Mutating a nanobody against RuvC

The target was the crossover junction endodeoxyribonuclease RuvC from Candidatus Wolfebacteria.

Target sequence: MKILGIDPGTTRAGYGIIESQGNSITLLDSGLLSVTAKETAQRLVELANSYRELLRKTNPELVAFEKLFFAKNVKTGMDVAQARGVLLLVTAEAGIPFLELSPSEIKLHIAGNGSADKQAVATMVKRITGLKIITGPDDVTDAIAIAIVGANYRKFSV

Starting nanobody, numbered sequentially along the chain: EVQLLESGGGEVQPGGSLRLSCAASGFTVSDRAMSWYRQAPGKQREWVSTITRAGGTFYAESVKGRFTISRDNAKNTLYLQMSSLRAEDTAVYYCAATSADDERLSWGFEASFAYWGQGTLVTVKP

Predicted complex (target, then binder):
């Protein structure tokens, strides 16, 4: 089963694509969907187009998102909500099922502790995937973690 | 300096097989996403297949099950094994690599590929 995990942000979204077969997890791809436009509407168009191409070329069976929780900075949370809304819309247009995971769910399932720090999550992502190094910013590692947890939920729900 | 050199093209009968090679220099083939594209006469260049840095493989629907992308790190070479070839597979085939190690560029866009070979012609006889 091929699962795409997404960690949306204001100027980029981290993504990770895994294959889940029985108890085996393999990383197929990871990276960033980046935008360069200054205007909000054009940034959202760039994100939509980039994500649509990724979905067309990779054809995942499930997309996993992190649930949006408002941070202390409401402005930052609103910008992330716009990007996340675009990603959800494009996923729905492609007819791909999706699920949403809270940060504590991700931490609990990956690191055994719902309050685990980023280092603990990154360490467990490397173990689960067999990677020595995950190149790129934390957004990429977080997206891979989201995909892994999404695969586990789908496995038990089927 | 990054260079890509394709080889292995030629004329083949329908149902036949070919293996394309792309010799890379100036980088290690496993350090980037690498793709095969093709362009038939009078048509736009189209994506065929990608192997990612992680080793995941993806194929256009038109070639899925018939083509296999792979790489050999010891020879620093990308391959496309083509089988069950059809007339519509006739095209110039290009090897492409993403720019540098920049994780910000998704291989999903053709524009993300900074380096291209000169192409090798594959002709499948009618």
């Amino acid at each position: 089963m091929k699962i795409l995990g997404i960690d949306p942000g204001t100027t980029r979204a981290g993504y990770g694509i895994i294959e889940s077969q029985g108890n085996s997890i393999t990383l197929l791809d990871s990276g960033l969907l980046s935008v360069t436009a200054k205007e909000t509407a054009q940034r959202l168009v760039e994100l939509a187009n980039s994500y649509r191409e990724l979905l067309r070329k990779t054809n995942p069976e499930l997309v996993a998102f992190e649930k949006l929780f408002f941070a202390k900075n409401v402005k930052t949370g609103m910008d992330v909500a716009q990007a996340r809304g675009v990603l959800l819309l494009v996923t729905a247009e492609a007819g791909i099922p999706f699920l949403e995971l809270s940060p504590s769910e991700i931490k609990l399932h990956i690191a055994g502790n719902g309050s685990a720090d980023k280092q603990a999550v990154a360490t467990m992502v490397k173990r689960i995937t067999g990677l020595k190094i995950i190149t790129g910013p934390d957004d990429v590692t977080d997206a891979i973690a989201i995909a892994i947890v999404g695969a586990n939920y789908r496995k038990f729900s089927v | 300096e990054v260079q890509l050199l394709e080889s292995g093209g030629g004329e083949v009968q329908p149902g036949g097989s070919l293996r394309l090679s792309c010799a890379a220099s100036g980088f290690t083939v496993s350090d980037r996403a690498m793709s095969w594209y093709r362009q038939a006469p009078g048509k736009q260049r189209e994506w065929v297949s990608t192997i990612t840095r992680a080793g995941g493989t993806f194929y256009a629907e038109s070639v899925k099950g018939r083509f296999t992308i792979s790489r050999d790190n010891a020879k620093n070479t990308l391959y496309l094994q083509m089988s069950s070839l059809r007339a519509e597979d006739t095209a110039v085939y290009y090897c492409a690599a993403t720019s540098a190690d920049d994780e910000r560029l998704s291989w999903g866009f053709e524009a993300s590929f900074a380096y291209w070979g000169q192409g090798t012609l594959v002709t499948v006889k009618p």

Nothing here was measured; all structures and outcomes are computed predictions.

The L105I and G108N mutant of the binder was predicted to engage the target less strongly than the starting design, which remained the running best. In CDR3, L105 had only grazed target L32, while the G108 backbone had hydrogen-bonded to K57 on a target helix. The mutant could not be placed reliably on the target. Asparagine may have crowded a spot suited to glycine, but the two effects could not be separated.

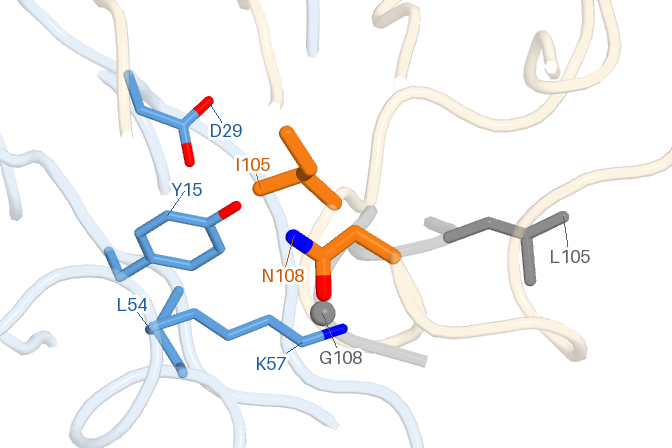
G108N and L105I, laid onto the earlier pose near target Y15, D29, L54 and K57, with old side chains gray, new ones orange and target residues blue. Only one of the repeated predictions is pictured each time, with dashes for its possible hydrogen bonds; the text follows the consensus of the predictions, so the two can differ.

There was reason to expect that E103V with S106Y would weaken binding. Binder E103 had lightly touched target T135, and binder S106 had brushed target Y15, L32, L33 and L54. No dependable complex emerged, perhaps because tyrosine needed more room than those neighbors allowed.

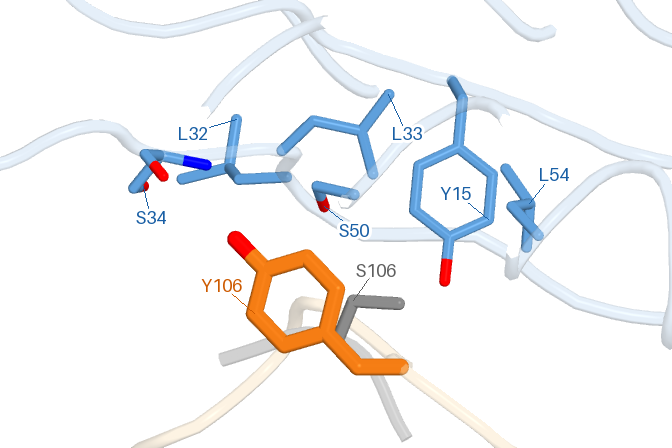
S106Y, overlaid on the earlier pose among target Y15, L32, L33 and L54.

G56R alone was predicted to leave the nanobody less able to bind. In CDR2, G56 had formed a backbone-to-backbone hydrogen bond with L28 on a target strand. Such pairing brings two chains close together, so a long arginine plausibly got in the way, although the mutant's position was too uncertain to show this.

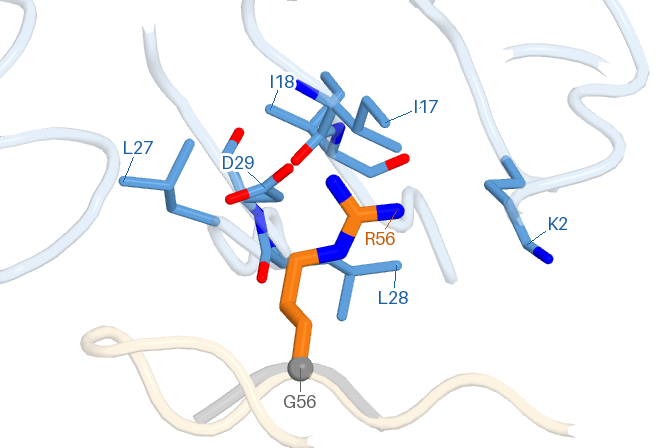
G56R, set on the earlier pose beside target L27, L28 and D29.

The R53V and W107L mutant engaged the target less strongly than the running best in the predictions. Binder R53 had hydrogen-bonded to T135 in a target loop. Binder W107 had hydrogen-bonded to target D29 and rested against D29, K57 and T58. Neither replacement side chain can form hydrogen bonds, but with no trustworthy structure, neither could be singled out.

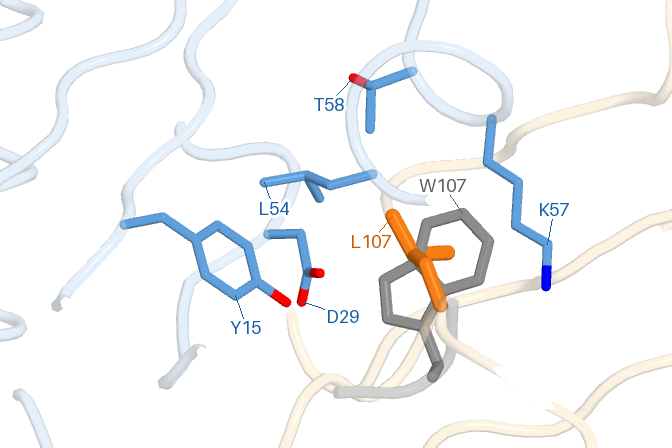
W107L with target D29, L54, K57 and T58.

F58Q together with S106M was expected to make binding weaker. The ring of binder F58 had lain against target K2, L28 and T58, a patch that polar glutamine would probably cover poorly. Methionine also added bulk at binder position 106, and the new contacts remained unresolved.

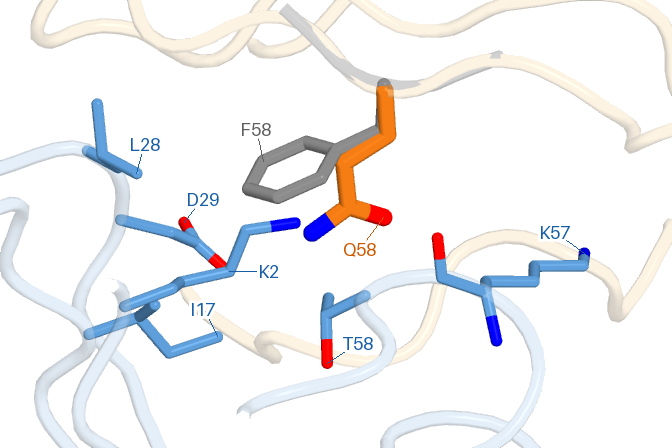
F58Q, laid onto the earlier pose near target K2, L28 and T58.

The T52N and W107F mutant was modelled as less able to bind. Binder T52 had hydrogen-bonded to the backbone of target L28 and leaned on target D29. Asparagine holds its polar groups at a different reach, and phenylalanine lacks the ring NH that tryptophan can offer D29. Either could have mattered, as no clear binding arrangement was found.

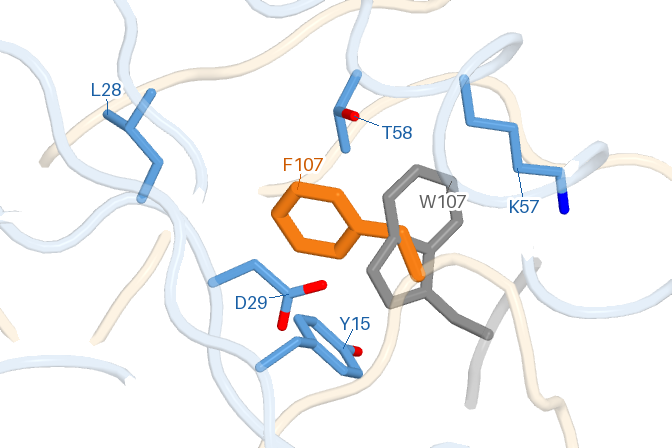
W107F beside target D29, K57 and T58.

The S106N and F109Y mutant was predicted to engage the target about as strongly as the running best. Both positions had made only glancing contacts. Now binder N106 hydrogen-bonded to the side chain and backbone of target S50, while binder Y109 bonded to that backbone and lay along target N49, S50 and E53. However, binder R104 lost its contact with target L32. That loss, or the cost of pulling polar groups out of water, may have offset the added bonds. Neither mutation was kept.

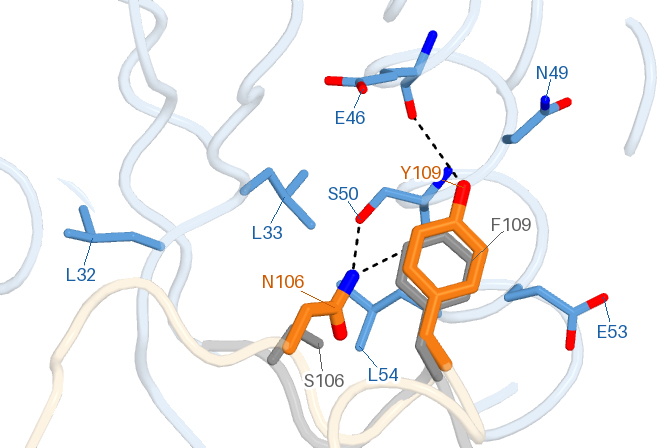
S106N and F109Y with target N49, S50, E53 and L54.

There was reason to expect that L105S would make binding much stronger, and this mutant became the running best. Leucine and serine both merely skimmed target L32, so the contacts did not explain the gain. A small polar residue may simply have suited the shape or solvent exposure of this part of CDR3.

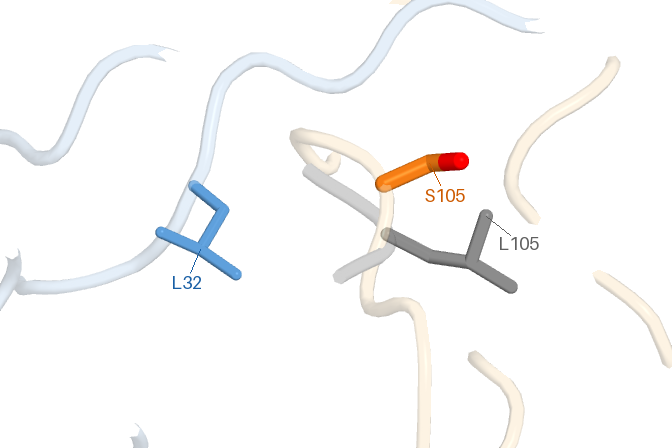
L105S next to target L32.

F58L, made with L105S in place, was predicted to leave the binder far less able to bind. Leucine kept the position hydrophobic, yet the mutant had no reliable placement. Since this was a single mutation, it suggested that the patch formed by target K2, L28 and T58 needed the size or flat face of phenylalanine.

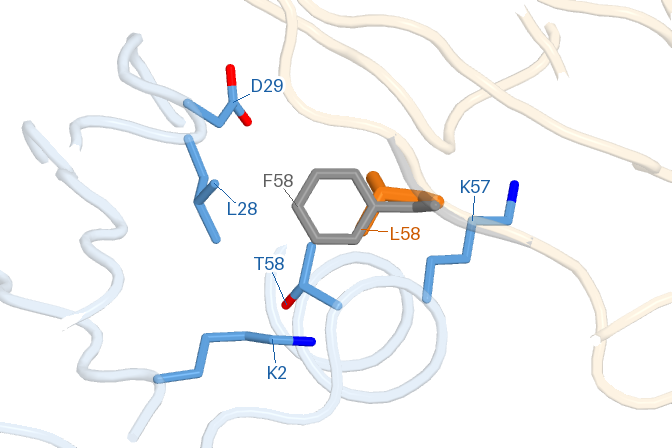
F58L, overlaid on the earlier pose by target K2, L28 and T58.

The G108R and F109Y mutant was computed to engage the target far less strongly than the running best. Binder G108 had bonded to target K57, and binder F109 now lay against target N49, S50 and E53 in the running best. The mutant's contacts were uncertain. F109Y had been tolerated in another combination, so suspicion fell on arginine, which brought bulk and positive charge near the target lysine.

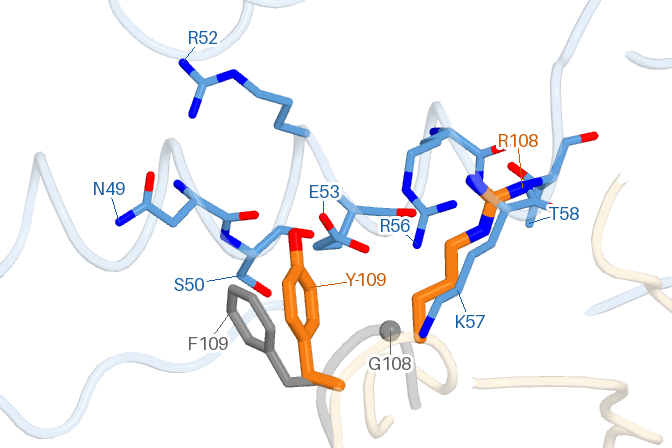
G108R and F109Y, set on the earlier pose along target N49, S50, E53 and K57.

G56L with W107K was expected to weaken binding greatly, and no convincing complex formed. Leucine may have obstructed the backbone pairing with target L28. Lysine, though opposite in charge to target D29, gave up the broad ring that had covered target D29, L54, K57 and T58.

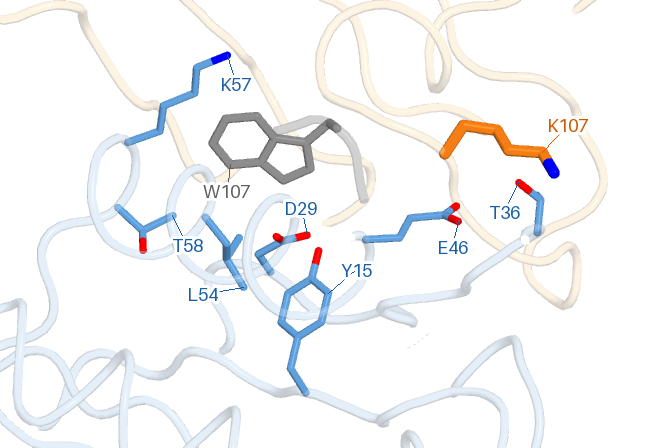
W107K, laid onto the earlier pose near target D29, L54, K57 and T58.

The G56L and G108P mutant was predicted to be much less able to bind. It replaced two glycines whose backbones had bonded to target L28 and K57, respectively. Leucine adds bulk, and proline restricts the backbone and removes its NH. Either might explain why the mutant could not be positioned with confidence.

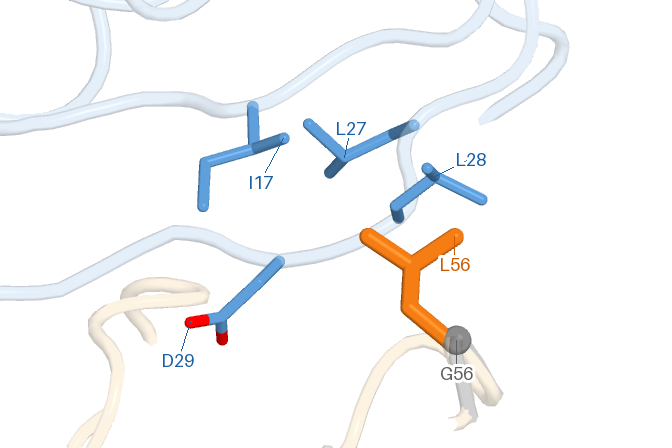
G56L, overlaid on the earlier pose beside target L27, L28 and D29.

The A54G and W107F mutant showed far weaker modelled engagement than the running best. Glycine removed the methyl group that binder A54 had set against target L27, and phenylalanine again removed a hydrogen bond donor for target D29. The structure was uncertain, and W107F had once more come with a partner, leaving its own effect unknown.

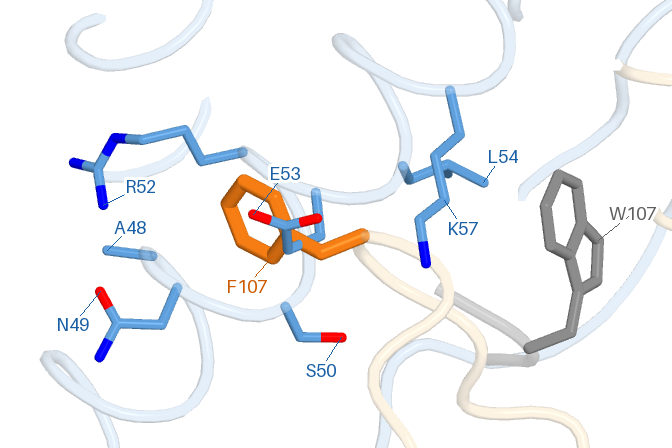
W107F, set on the earlier pose with target S50, E53, L54 and K57.

There was reason to expect that G56L with G108Y would make binding far weaker. Large side chains replaced the glycines that had bonded to target L28 and K57, and no credible placement resulted. This fitted the idea that at least one of those sites had little spare room.

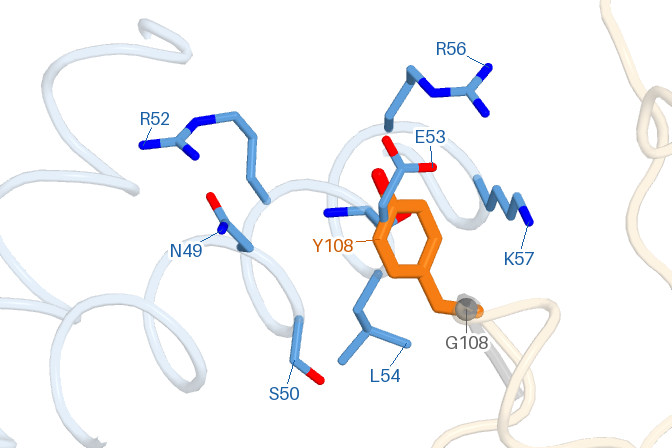
G108Y, laid onto the earlier pose near target E53, L54 and K57.

F109V with A111S was predicted to leave the nanobody far better able to bind, and both joined L105S in the running best. The smaller valine kept contact with target S50 and E53 but no longer reached N49. Binder position 111 had no consistent target contact before or after. The contacts thus offered no clear explanation, and either mutation might have acted through the conformation of CDR3.

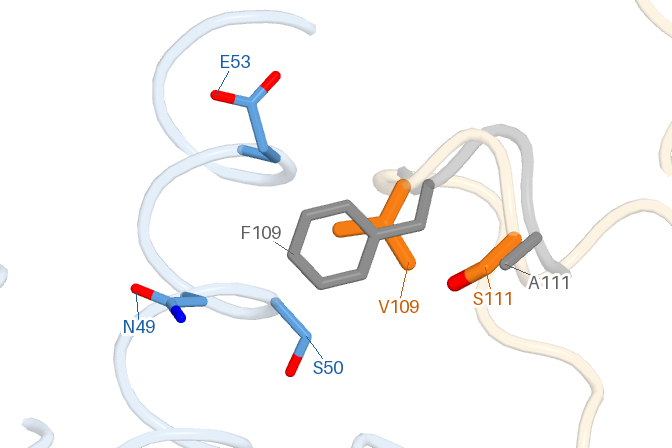
F109V and A111S with target N49, S50 and E53.

The W107L and V109F mutant was predicted to engage the target more strongly than the running best, and took its place. Binder L107 gave up tryptophan's contacts with target D29 and T58, stayed against target L54 and K57, and bonded to K57 through its backbone, while binder G108 lost its bond to that lysine. The restored F109 met target L33 and S50, where valine had met S50 and E53.

Nearby, binder S105 gained packing and a hydrogen bond with target Y15, plus a backbone-to-backbone bond with target L32. The loop appeared to have settled differently against the target strands, though neither mutation could be credited alone. W107L had fared worse alongside R53V in the starting design, a reminder to judge a mutation in its context.

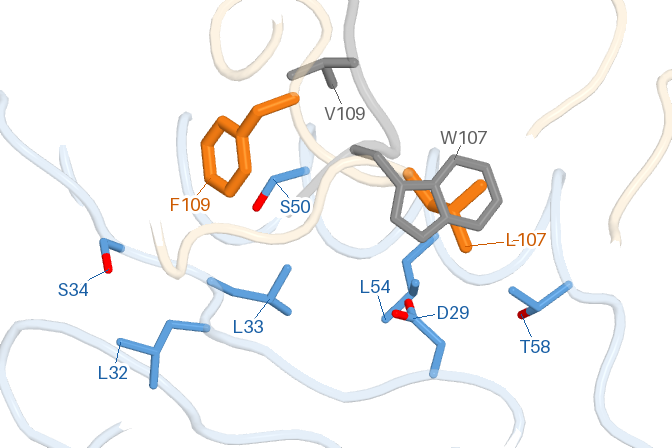
W107L and V109F among target D29, L32, L33, S50 and L54.

R53E with G56A was expected to make binding much weaker. Glutamate shortened the side chain that had bonded to target T135 and reversed its charge, while alanine added a methyl group at the backbone pairing with target L28. Without a dependable structure, either remained a plausible cause.

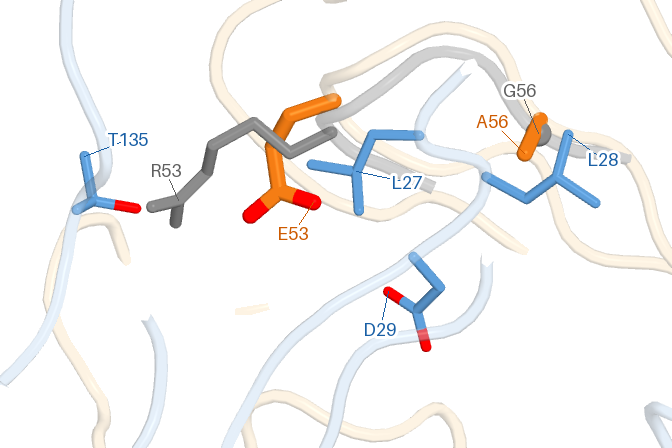
R53E and G56A, overlaid on the earlier pose near target L27, L28, D29 and T135.

The F58W and G108D mutant was modelled as far less able to bind, and its position was unresolved. Tryptophan may have been too large for the patch at target K2, L28 and T58. Binder G108 had by now only brushed target S50, E53 and L54, but aspartate could have crowded that helix, repelled E53 or distorted the loop.

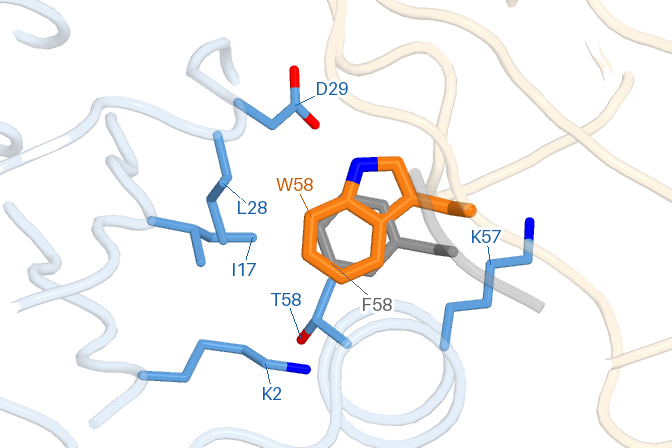
F58W beside target K2, L28 and T58.

The best design overall came from the W107L and V109F mutant. With position 109 back to phenylalanine, it differed from the start by L105S, W107L and A111S. It was predicted to bind far better than the start, with a confidently modelled interface.

Final sequence: EVQLLESGGGEVQPGGSLRLSCAASGFTVSDRAMSWYRQAPGKQREWVSTITRAGGTFYAESVKGRFTISRDNAKNTLYLQMSSLRAEDTAVYYCAATSADDERSSLGFESSFAYWGQGTLVTVKP

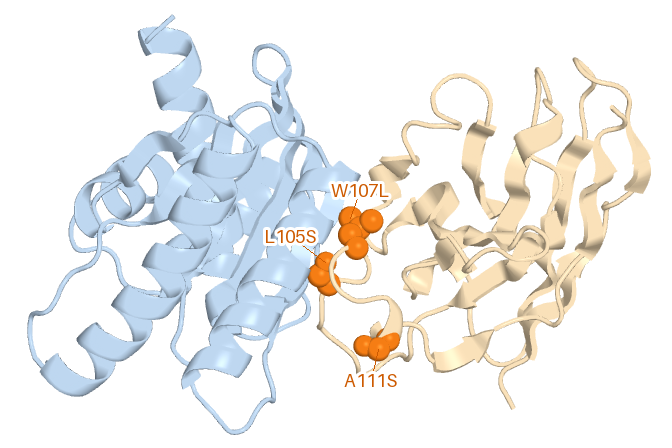
The whole final complex, with the target pale blue, the binder pale orange and side chains that differ from the start as orange spheres.

The predictions favored a binder that held the target strand at L27 to D29 with CDR2. That meant glycine at 56 for backbone pairing and phenylalanine at 58 against target K2, L28 and T58, both supported by single mutations. The small polar T52, the methyl of A54 and the long donor R53, reaching target T135, completed this side, although they were changed only in pairs. Framework W47 rested on target K57 and was never varied.

In CDR3, the predictions favored a small polar serine at 105 beside target Y15, with the backbones of binder E103 and S105 bonding to target L32. Hydrophobic L107 against target L54 and K57 worked together with F109 against target L33 and S50, although valine also served at 109. Binder S111 was retained without a separately established role. The changes to avoid were adding a side chain at 56 or replacing F58, and, on the weaker evidence of paired mutations, replacing G108 or R53 or putting a bulky residue at 106.